The target is an XRE-family HTH domain transcriptional regulator from Deinococcus.

Target sequence: MASDPAQARLEEIGRRVREARIRRGWNQDTFAHNAGIHRAYIGMIENGKKDLRISTVYRLAEALGVPVTALLP

Starting antibody Fv, numbered sequentially along each chain: VH: QVQLVQSGAEVKKPGASVKVSCKGSGYTSTNSPNHWVRQAPGQRLEWIGEIYTPNLNIKYNQKFKGRVTLTVDISASTAYMELSSLRSEDTAVYYCARSAAYGINTEIIWGQGTLVTVSS VL: DVVMTQSPLSLPVTPGEPASISCRSSQSLYEGGDDNMLNWYLQKPGQSPQLLIYGASYRASGVPDRFSGSGSGTDFTLKISRVEAEDVGVYYCMQYLQDPKTFGQGTKVEIK

Computed backbone of the complex, before any changes:
Amino acid sequence: MASDPAQARLEEIGRRVREARIRRGWNQDTFAHNAGIHRAYIGMIENGKKDLRISTVYRLAEALGVPVTALLP
Amino acid sequence: QVQLVQSGAEVKKPGASVKVSCKGSGYTSTNSPNHWVRQAPGQRLEWIGEIYTPNLNIKYNQKFKGRVTLTVDISASTAYMELSSLRSEDTAVYYCARSAAYGINTEIIWGQGTLVTVSS
Amino acid sequence: DVVMTQSPLSLPVTPGEPASISCRSSQSLYEGGDDNMLNWYLQKPGQSPQLLIYGASYRASGVPDRFSGSGSGTDFTLKISRVEAEDVGVYYCMQYLQDPKTFGQGTKVEIK
């Protein structure tokens, strides 16, 4: 699984989610609370450890106040 | 060009309530939290709470829980903070803050502040 | 509550010279990885606060590059490489790792 393009994209999505959250002034608990997503899942998403449904990406973008395209590589 | 305009200064007696409004203008619609912070004369800034408008999730500083109510009128782009059972130590400038327009540039914009004076 | 302690509380400066402000938290502000949940604000005379630095080290939009933030864990620093007259005001650090969000006492920067 090393150098897996799909995994690399999940990691980049996670990085962009984290950056948008931090820019917004949210810790992970606040982000999870406002997005309606479990805190542990937020941590996995930000670290690229979770394969995301497209609906989850839209939910994240909405909570972060960014367009979906800002989160997708 | 994005602005938050707060209601005017208030003078209140102990035991009364005050409701401060914070109206947004000059931005496109966005999902953004509304934060409230106060500053008593000569004191540090103090966080009161926040309300996240899309789902109305509210977080209060425990110090104020039971005396503060945060609400929003989404259609009027206006956030409100009501503080009850006022005391002299509640004399402060009250600020609202929220993110700017929806997009890739997220900035925190503050209102001009509302002086609330509580005096006997 | 997380206690935020700034030093110095008063910082007279000469324009063109560097300035440095320290902020110490009563507990670590790490939230996993390299991220520290700390912001810096400037409140200019007669104005509301404005965000300078978020996440300990990232400059907010429109903030000049003479401002930089650094530090991790419990020790943080805001530096102004060359102070300008418009930089006067009170600087605050704020932690947002835990509720309630808490601010430092403020550091008043003024021209000597």
């Amino acid at each position: 699984m090393a150098s897996d393009p799909a995994q690399a994209r999940l990691e980049e999505i996670g990085r962009r989610v984290r950056e948008a959250r931090i820019r917004r002034g949210w810790n992970q608990d606040t982000f999870a609370h406002n997005a309606g997503i479990h805190r542990a899942y937020i941590g996995m998403i930000e670290n690229g450890k979770k394969d995301l449904r497209i609906s989850t990406v839209y939910r994240l973008a909405e909570a972060l106040g960014v367009p979906v395209t800002a989160l997708l590589p | 060009q994005v602005q938050l305009v707060q209601s005017g200064a208030e003078v209140k007696k102990p035991g009364a309530s005050v409701k401060v409004s914070c109206k947004g203008s000059g931005y496109t619609s966005t999902n953004s939290p509304n934060h409230w912070v106060r500053q008593a004369p000569g004191q540090r800034l103090e966080w009161i709470g926040e309300i996240y408008t899309p789902n109305l999730n509210i977080k209060y500083n425990q110090k104020f829980k039971g005396r503060v109510t945060l609400t929003v009128d989404i259609s009027a782009s206006t956030a409100y903070m009501e503080l009850s059972s006022l005391r002299s130590e509640d004399t402060a400038v009250y600020y609202c803050a929220r993110s700017a327009a929806y997009g890739i540039n997220t900035e925190i914009i503050w209102g001009q502040g509302t002086l609330v004076t509580v005096s006997s | 509550d997380v206690v935020m302690t700034q030093s110095p509380l008063s910082l007279p400066v000469t324009p063109g010279e560097p300035a440095s402000i320290s902020c110490r938290s009563s507990q670590s502000l790490y939230e996993g990885g390299d991220d520290n949940m700390l912001n810096w604000y400037l409140q200019k005379p007669g104005q509301s606060p404005q965000l300078l630095i978020y996440g300990a080290s990232y400059r907010a939009s429109g903030v000049p590059d003479r401002f930089s933030g650094s530090g991790s864990g419990t020790d943080f620093t805001l530096k102004i490489s060359r102070v300008e007259a418009e930089d006067v005001g009170v600087y605050y650090c704020m932690q947002y790792l835990q509720d309630p969000k808490t601010f430092g006492q403020g550091t008043k920067v003024e021209i000597k």

All structures and binding effects here are computed rather than measured, so they may be mistaken.

What happens with VL Tyr54→Leu, in the framework? The substitution is predicted to diminish binding. Tyrosine rests against the target's helical residues Ile22 and Arg23, but the leucine mutant cannot be placed reliably on the target, so there are no new contacts to explain the drop. The starting design remains the parent sequence.

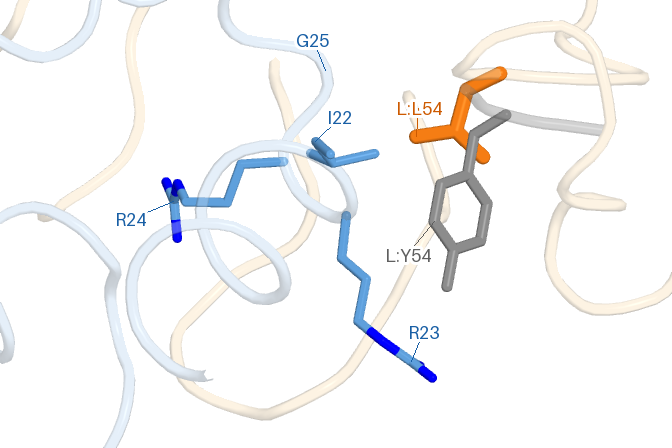
VL Tyr54→Leu, with the old side chain in gray, the new one in orange, and target Ile22, Arg23, Arg24 and Gly25 in blue. These views use one predicted model apiece and draw its polar contacts as dashes; the description keeps to bonds found in a majority of the models.

How does VH Tyr102→Asn, in CDR-H3, fare? Predicted affinity is about the same. The tyrosine lies against target Gly65 and Val66 and hydrogen-bonds to the Val66 backbone, while the shorter asparagine makes no lasting contact. Those interactions apparently contribute little, and the parent sequence stays as it is.

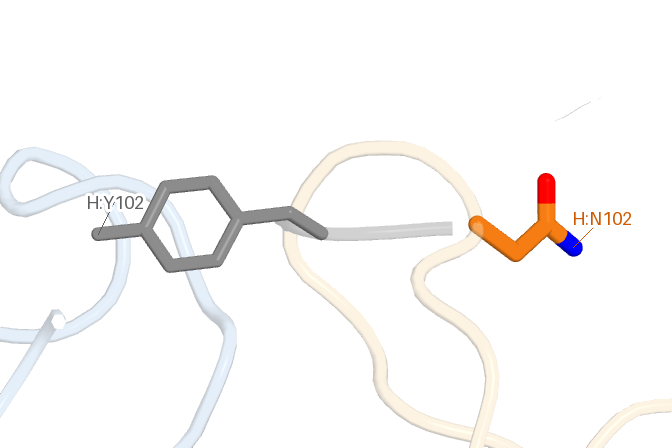
VH Tyr102→Asn, with the old binder overlaid on the new pose and no target residue near enough to draw.

Does VH Ser99→Gly, in the same loop, make a difference? It is computed to be neutral. Serine only grazes target Arg24, and glycine, with no side chain, has no persistent contact. There seems to be little to lose, and the serine stays.

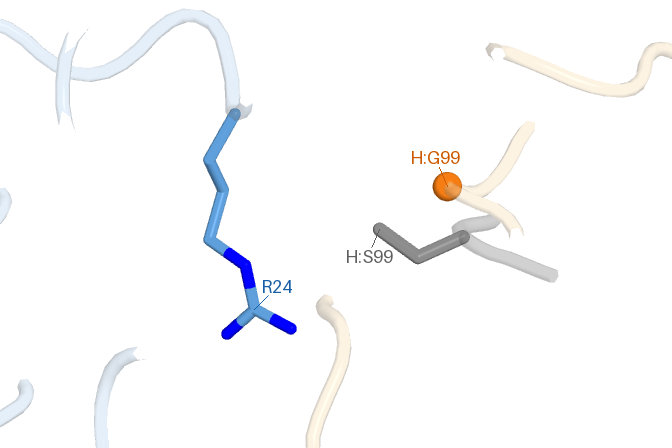
VH Ser99→Gly beside target Arg24.

What about VL Tyr54→Pro? This substitution is predicted to boost binding. Proline keeps tyrosine's contact with target Arg23 and gives up the one with Ile22. Elsewhere, VH Lys59 gains a hydrogen bond to target Thr30, VH Ser99 settles against target Arg24, and VH Ile104 meets target Ala70.

Since leucine was unfavorable here, simply removing the aromatic ring is unlikely to be the reason. Proline's compact, rigid shape may instead let the Fv sit so that VH engages more closely. This mutant becomes the parent sequence.

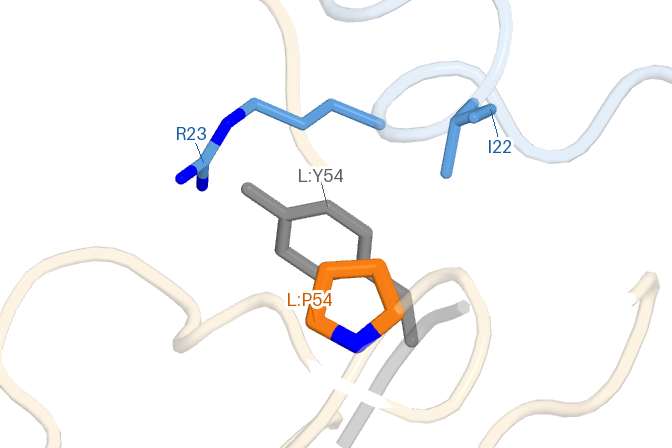
VL Tyr54→Pro with target Ile22 and Arg23.

What does VH Ser32→Ile do in CDR-H1? Predicted binding is essentially unchanged. Serine brushes target Arg24, whereas the hydrophobic isoleucine finds no stable partner, and the backbone of neighboring VH Asn31 loses its hydrogen bond to that arginine. The substitution is not carried forward.

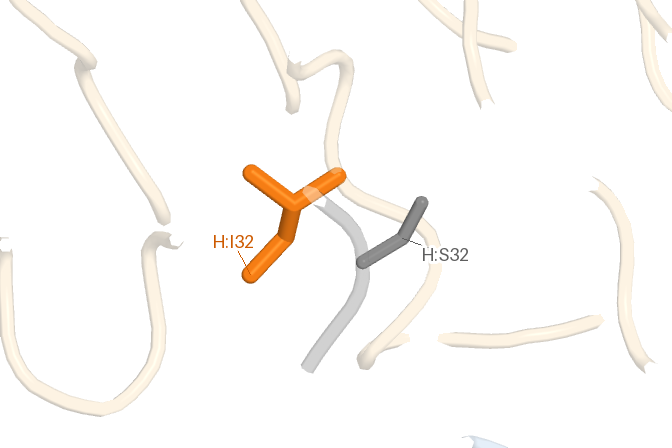
VH Ser32→Ile, with the old binder superimposed on the new pose and no target residue within drawing range.

How does VL Lys101→Arg, in CDR-L3, compare with the parent sequence? Predicted affinity is higher. Lysine has no consistent contact with the target, but arginine hydrogen-bonds to the backbone of Gly25, in a target loop. New hydrogen bonds also link VH Glu50 to target Trp26 and VH Asn57 to target His33.

Both side chains are positive, so the gain probably reflects the reach and geometry of arginine's guanidinium group, a good donor to backbone carbonyls. VL Arg101 joins VL Pro54 in the parent sequence.

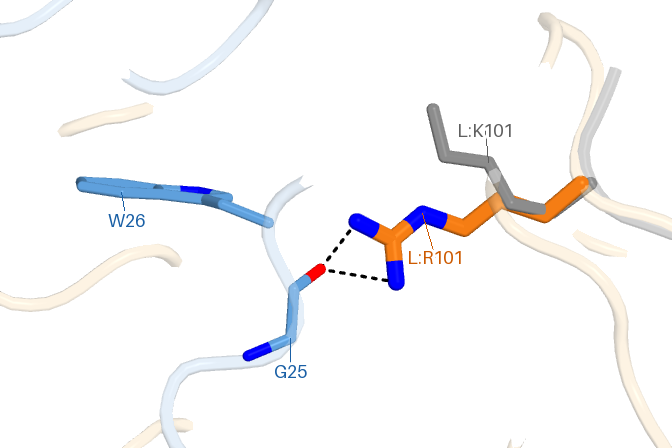
VL Lys101→Arg with target Gly25 and Trp26.

And VH Ser32→Arg? The computed effect is negligible. In place of serine's faint contact with target Arg24, arginine hydrogen-bonds to the backbone of target Gly65, and VH Glu107 gains a salt bridge to target Arg23. However, the new positive charge sits near target Arg24, and repulsion may cancel those gains. Serine is retained.

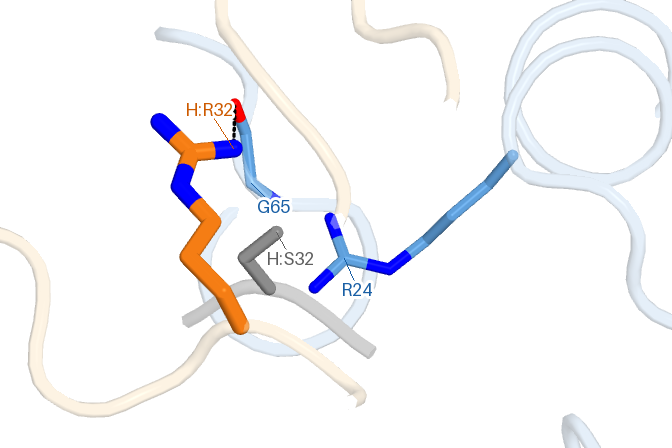
VH Ser32→Arg with target Arg24 and Gly65.

What follows from VL Gly55→Phe, in CDR-L2? Predicted affinity is much lower, and the mutant is set aside. Glycine just reaches target Ile22, while the phenylalanine version yields no trustworthy model of the complex. A plausible reading is that a large ring cannot fit so close to the target helix, or that the loop needs glycine's backbone freedom.

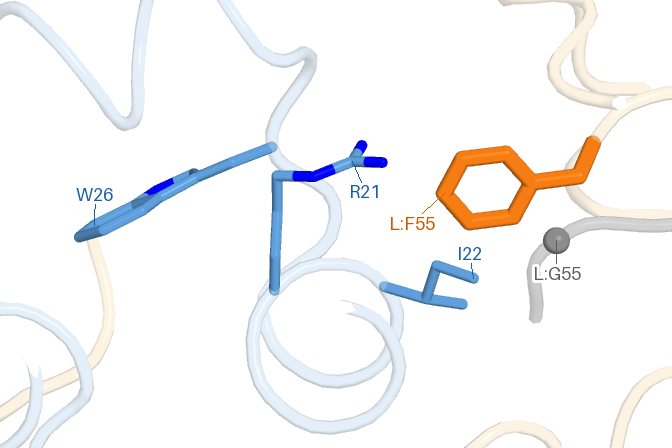
VL Gly55→Phe with target Arg21, Ile22 and Trp26.

How does the interface respond to VL Met37→Phe, in CDR-L1? The change is computed to be strongly unfavorable. Methionine nestles against target Ile22 and Asn27, but with phenylalanine the binding arrangement is too uncertain to interpret. Both are hydrophobic, so the site may need a flexible chain that bends where a rigid ring cannot. The parent sequence keeps methionine.

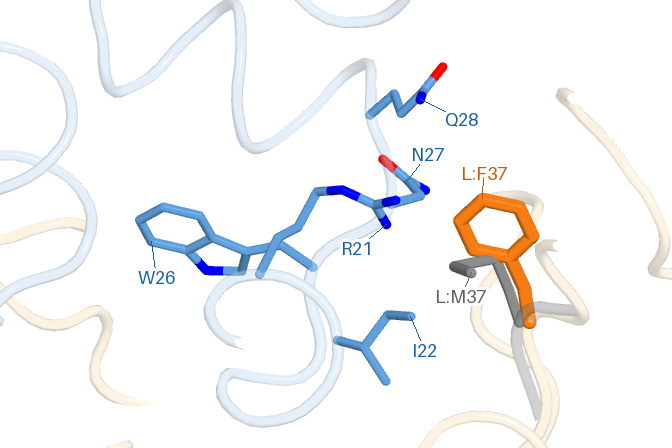
VL Met37→Phe with target Arg21, Ile22, Trp26, Asn27 and Gln28.

What is the effect of VH Ile108→Pro, in CDR-H3? It is predicted to boost binding. The residue itself does little directly: isoleucine skims target Arg23, Arg24 and Gly25, and proline skims just the arginines. Next door, though, VH Glu107 now lies against target Arg23 and forms a salt bridge with it.

Proline may hold the loop in a shape that presents this glutamate to the target. That appears to outweigh the loss of hydrogen bonds from VH Tyr52, Asn55 and Ser99 to the target backbone at Ala63, Asn34 and Arg24, respectively. The parent sequence now carries VH Pro108 along with VL Pro54 and Arg101.

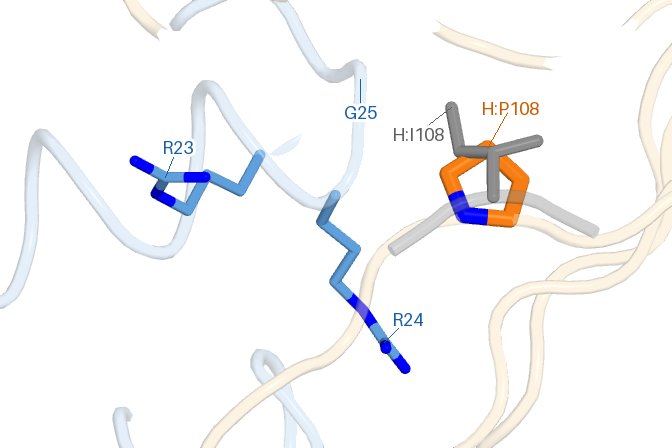
VH Ile108→Pro with target Arg23, Arg24 and Gly25.

Does VH Pro33→Gln, in CDR-H1, shift anything? Predicted affinity holds roughly level. Proline contacts target Arg24 and Trp26, while glutamine keeps Trp26 and hydrogen-bonds to target Asn34. Among other adjustments, VH Tyr52 regains its bond to the backbone of target Ala63, and VH Glu50 loses its bond to target Trp26. The trade seems even, and proline stays.

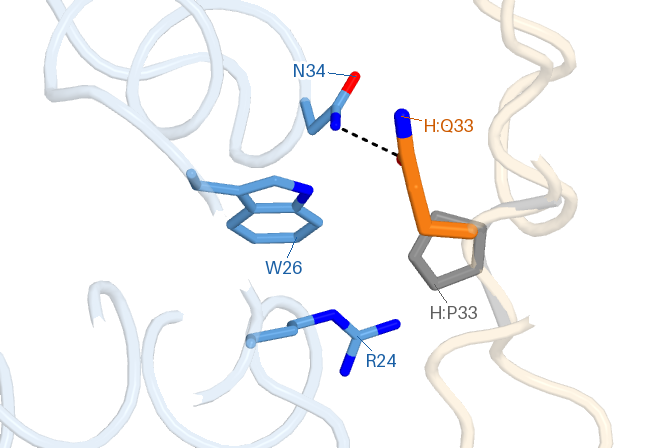
VH Pro33→Gln with target Arg24, Trp26 and Asn34.

What does VH Tyr102→Asn do in the current parent sequence? Again, predicted binding hardly moves. By now the tyrosine only brushes target Gly65, and asparagine has no sustained contact. The substitution is not adopted, but matching results in different backgrounds suggest that this side chain is peripheral.

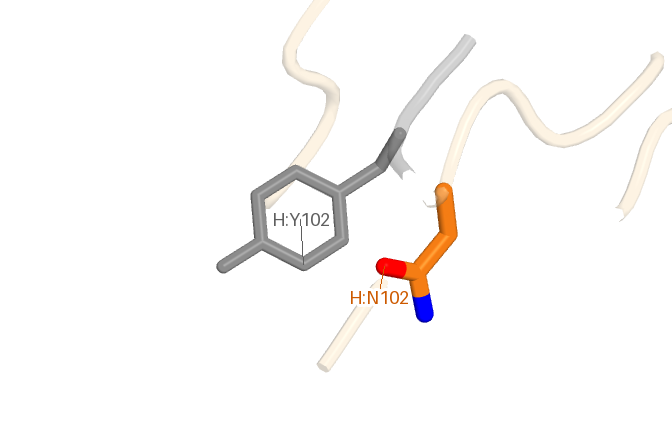
VH Tyr102→Asn, with no target residue close enough to show.

How about VL Tyr96→Thr, in CDR-L3? This is predicted to diminish binding sharply. Tyrosine lies across target Gly25 and Trp26 while its backbone hydrogen-bonds to target Asn27. Threonine makes only glancing contact with Gly25 and Asn27.

The losses spread: VL Arg101 no longer bonds to the backbone of target Gly25, and VH Ser99 loses its packing against target Arg24, although VH Tyr52 recovers its bond to target Ala63. The broad aromatic ring probably seats the target loop in a way that a small, branched side chain cannot. Tyrosine is kept.

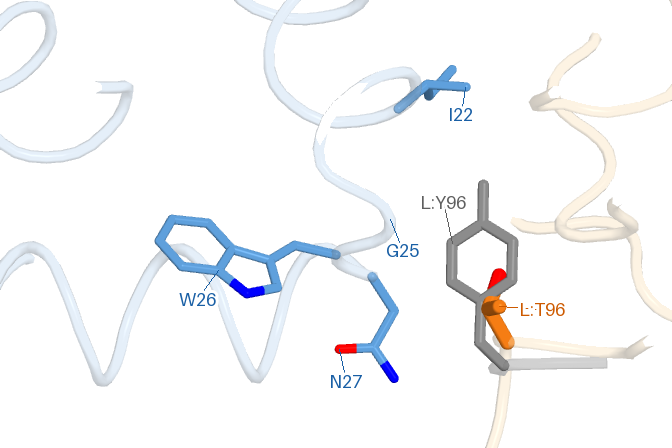
VL Tyr96→Thr with target Ile22, Gly25, Trp26 and Asn27.

Where does VH Tyr52→Pro, in CDR-H2, leave the design? Its predicted affinity is lower. Tyrosine presses against target Trp26 and Asn34, and proline reaches only Asn34. Surrounding contacts rearrange, with VH Glu50 moving against target Trp26, while VH Ser99 and VL Asp35 lose their packing with target Arg24 and Arg18, respectively. Losing the aromatic partner for the tryptophan is a likely cost, though proline may also distort the loop. The parent sequence is unchanged.

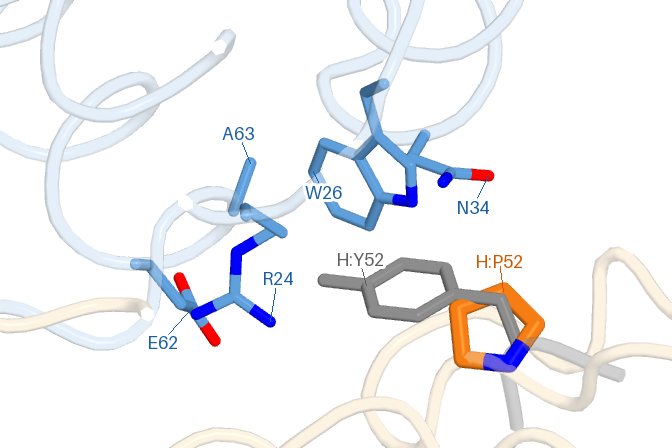
VH Tyr52→Pro with target Arg24, Trp26, Asn34, Glu62 and Ala63.

What comes of VH Pro33→Tyr? The substitution is computed to be unfavorable and is not kept. Tyrosine preserves proline's contact with target Trp26 but not with Arg24, and VH Glu50 loses its hydrogen bond to that tryptophan. New contacts from VH Asn57 to target His33 and from VL Tyr96 to target Asn27 evidently do not compensate. The glutamine mutant had the same losses without a penalty, so they alone do not explain the result. Tyrosine's bulk may be the difference.

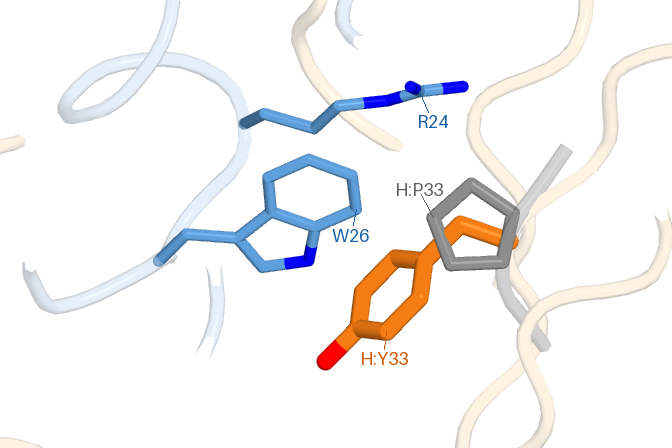
VH Pro33→Tyr with target Arg24 and Trp26.

The best design of the series combines VL Tyr54→Pro, VL Lys101→Arg and VH Ile108→Pro. Its predicted affinity is much higher than that of the starting design, and its interface is modelled with confidence.

Final sequence: VH: QVQLVQSGAEVKKPGASVKVSCKGSGYTSTNSPNHWVRQAPGQRLEWIGEIYTPNLNIKYNQKFKGRVTLTVDISASTAYMELSSLRSEDTAVYYCARSAAYGINTEPIWGQGTLVTVSS VL: DVVMTQSPLSLPVTPGEPASISCRSSQSLYEGGDDNMLNWYLQKPGQSPQLLIPGASYRASGVPDRFSGSGSGTDFTLKISRVEAEDVGVYYCMQYLQDPRTFGQGTKVEIK

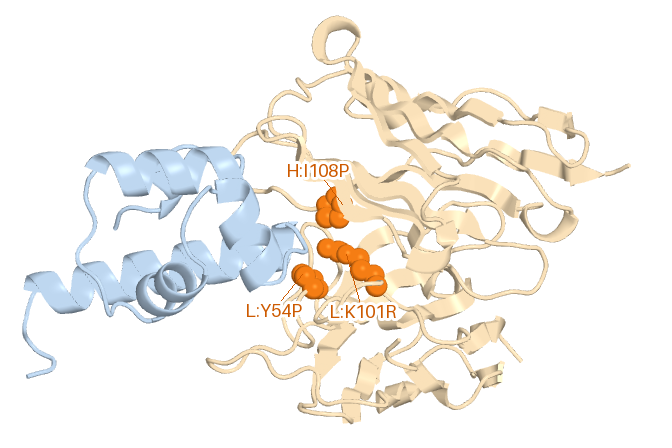
The whole final complex, with the target in pale blue, the binder in pale orange and the side chains that differ from the start as orange spheres.

The predictions favor a binder that closes around the target's Gly25–Trp26–Asn27 loop. That means aromatic side chains at VL 96 and VH 52, an arginine at VL 101 to bond with the loop's backbone, and proline or glutamine at VH 33 beside the tryptophan.

Along the preceding target helix, they favor a flexible methionine at VL 37 against Ile22, glycine at VL 55, and prolines at VL 54 and VH 108, which seem to help by positioning other residues. Acidic side chains meet the helix's positive charges in the final model: VL Asp35, VL Glu31 and VH Glu107 pair with target Arg18, Arg21 and Arg23, respectively, although no mutant tests them directly.

VH 32, 99 and 102 tolerate the substitutions tried, with no predicted gain. The changes to avoid, on these predictions, are bulky rings at VL 37, VL 55 or VH 33, leucine at VL 54, and small replacements for the tyrosines that hold the target's Trp26.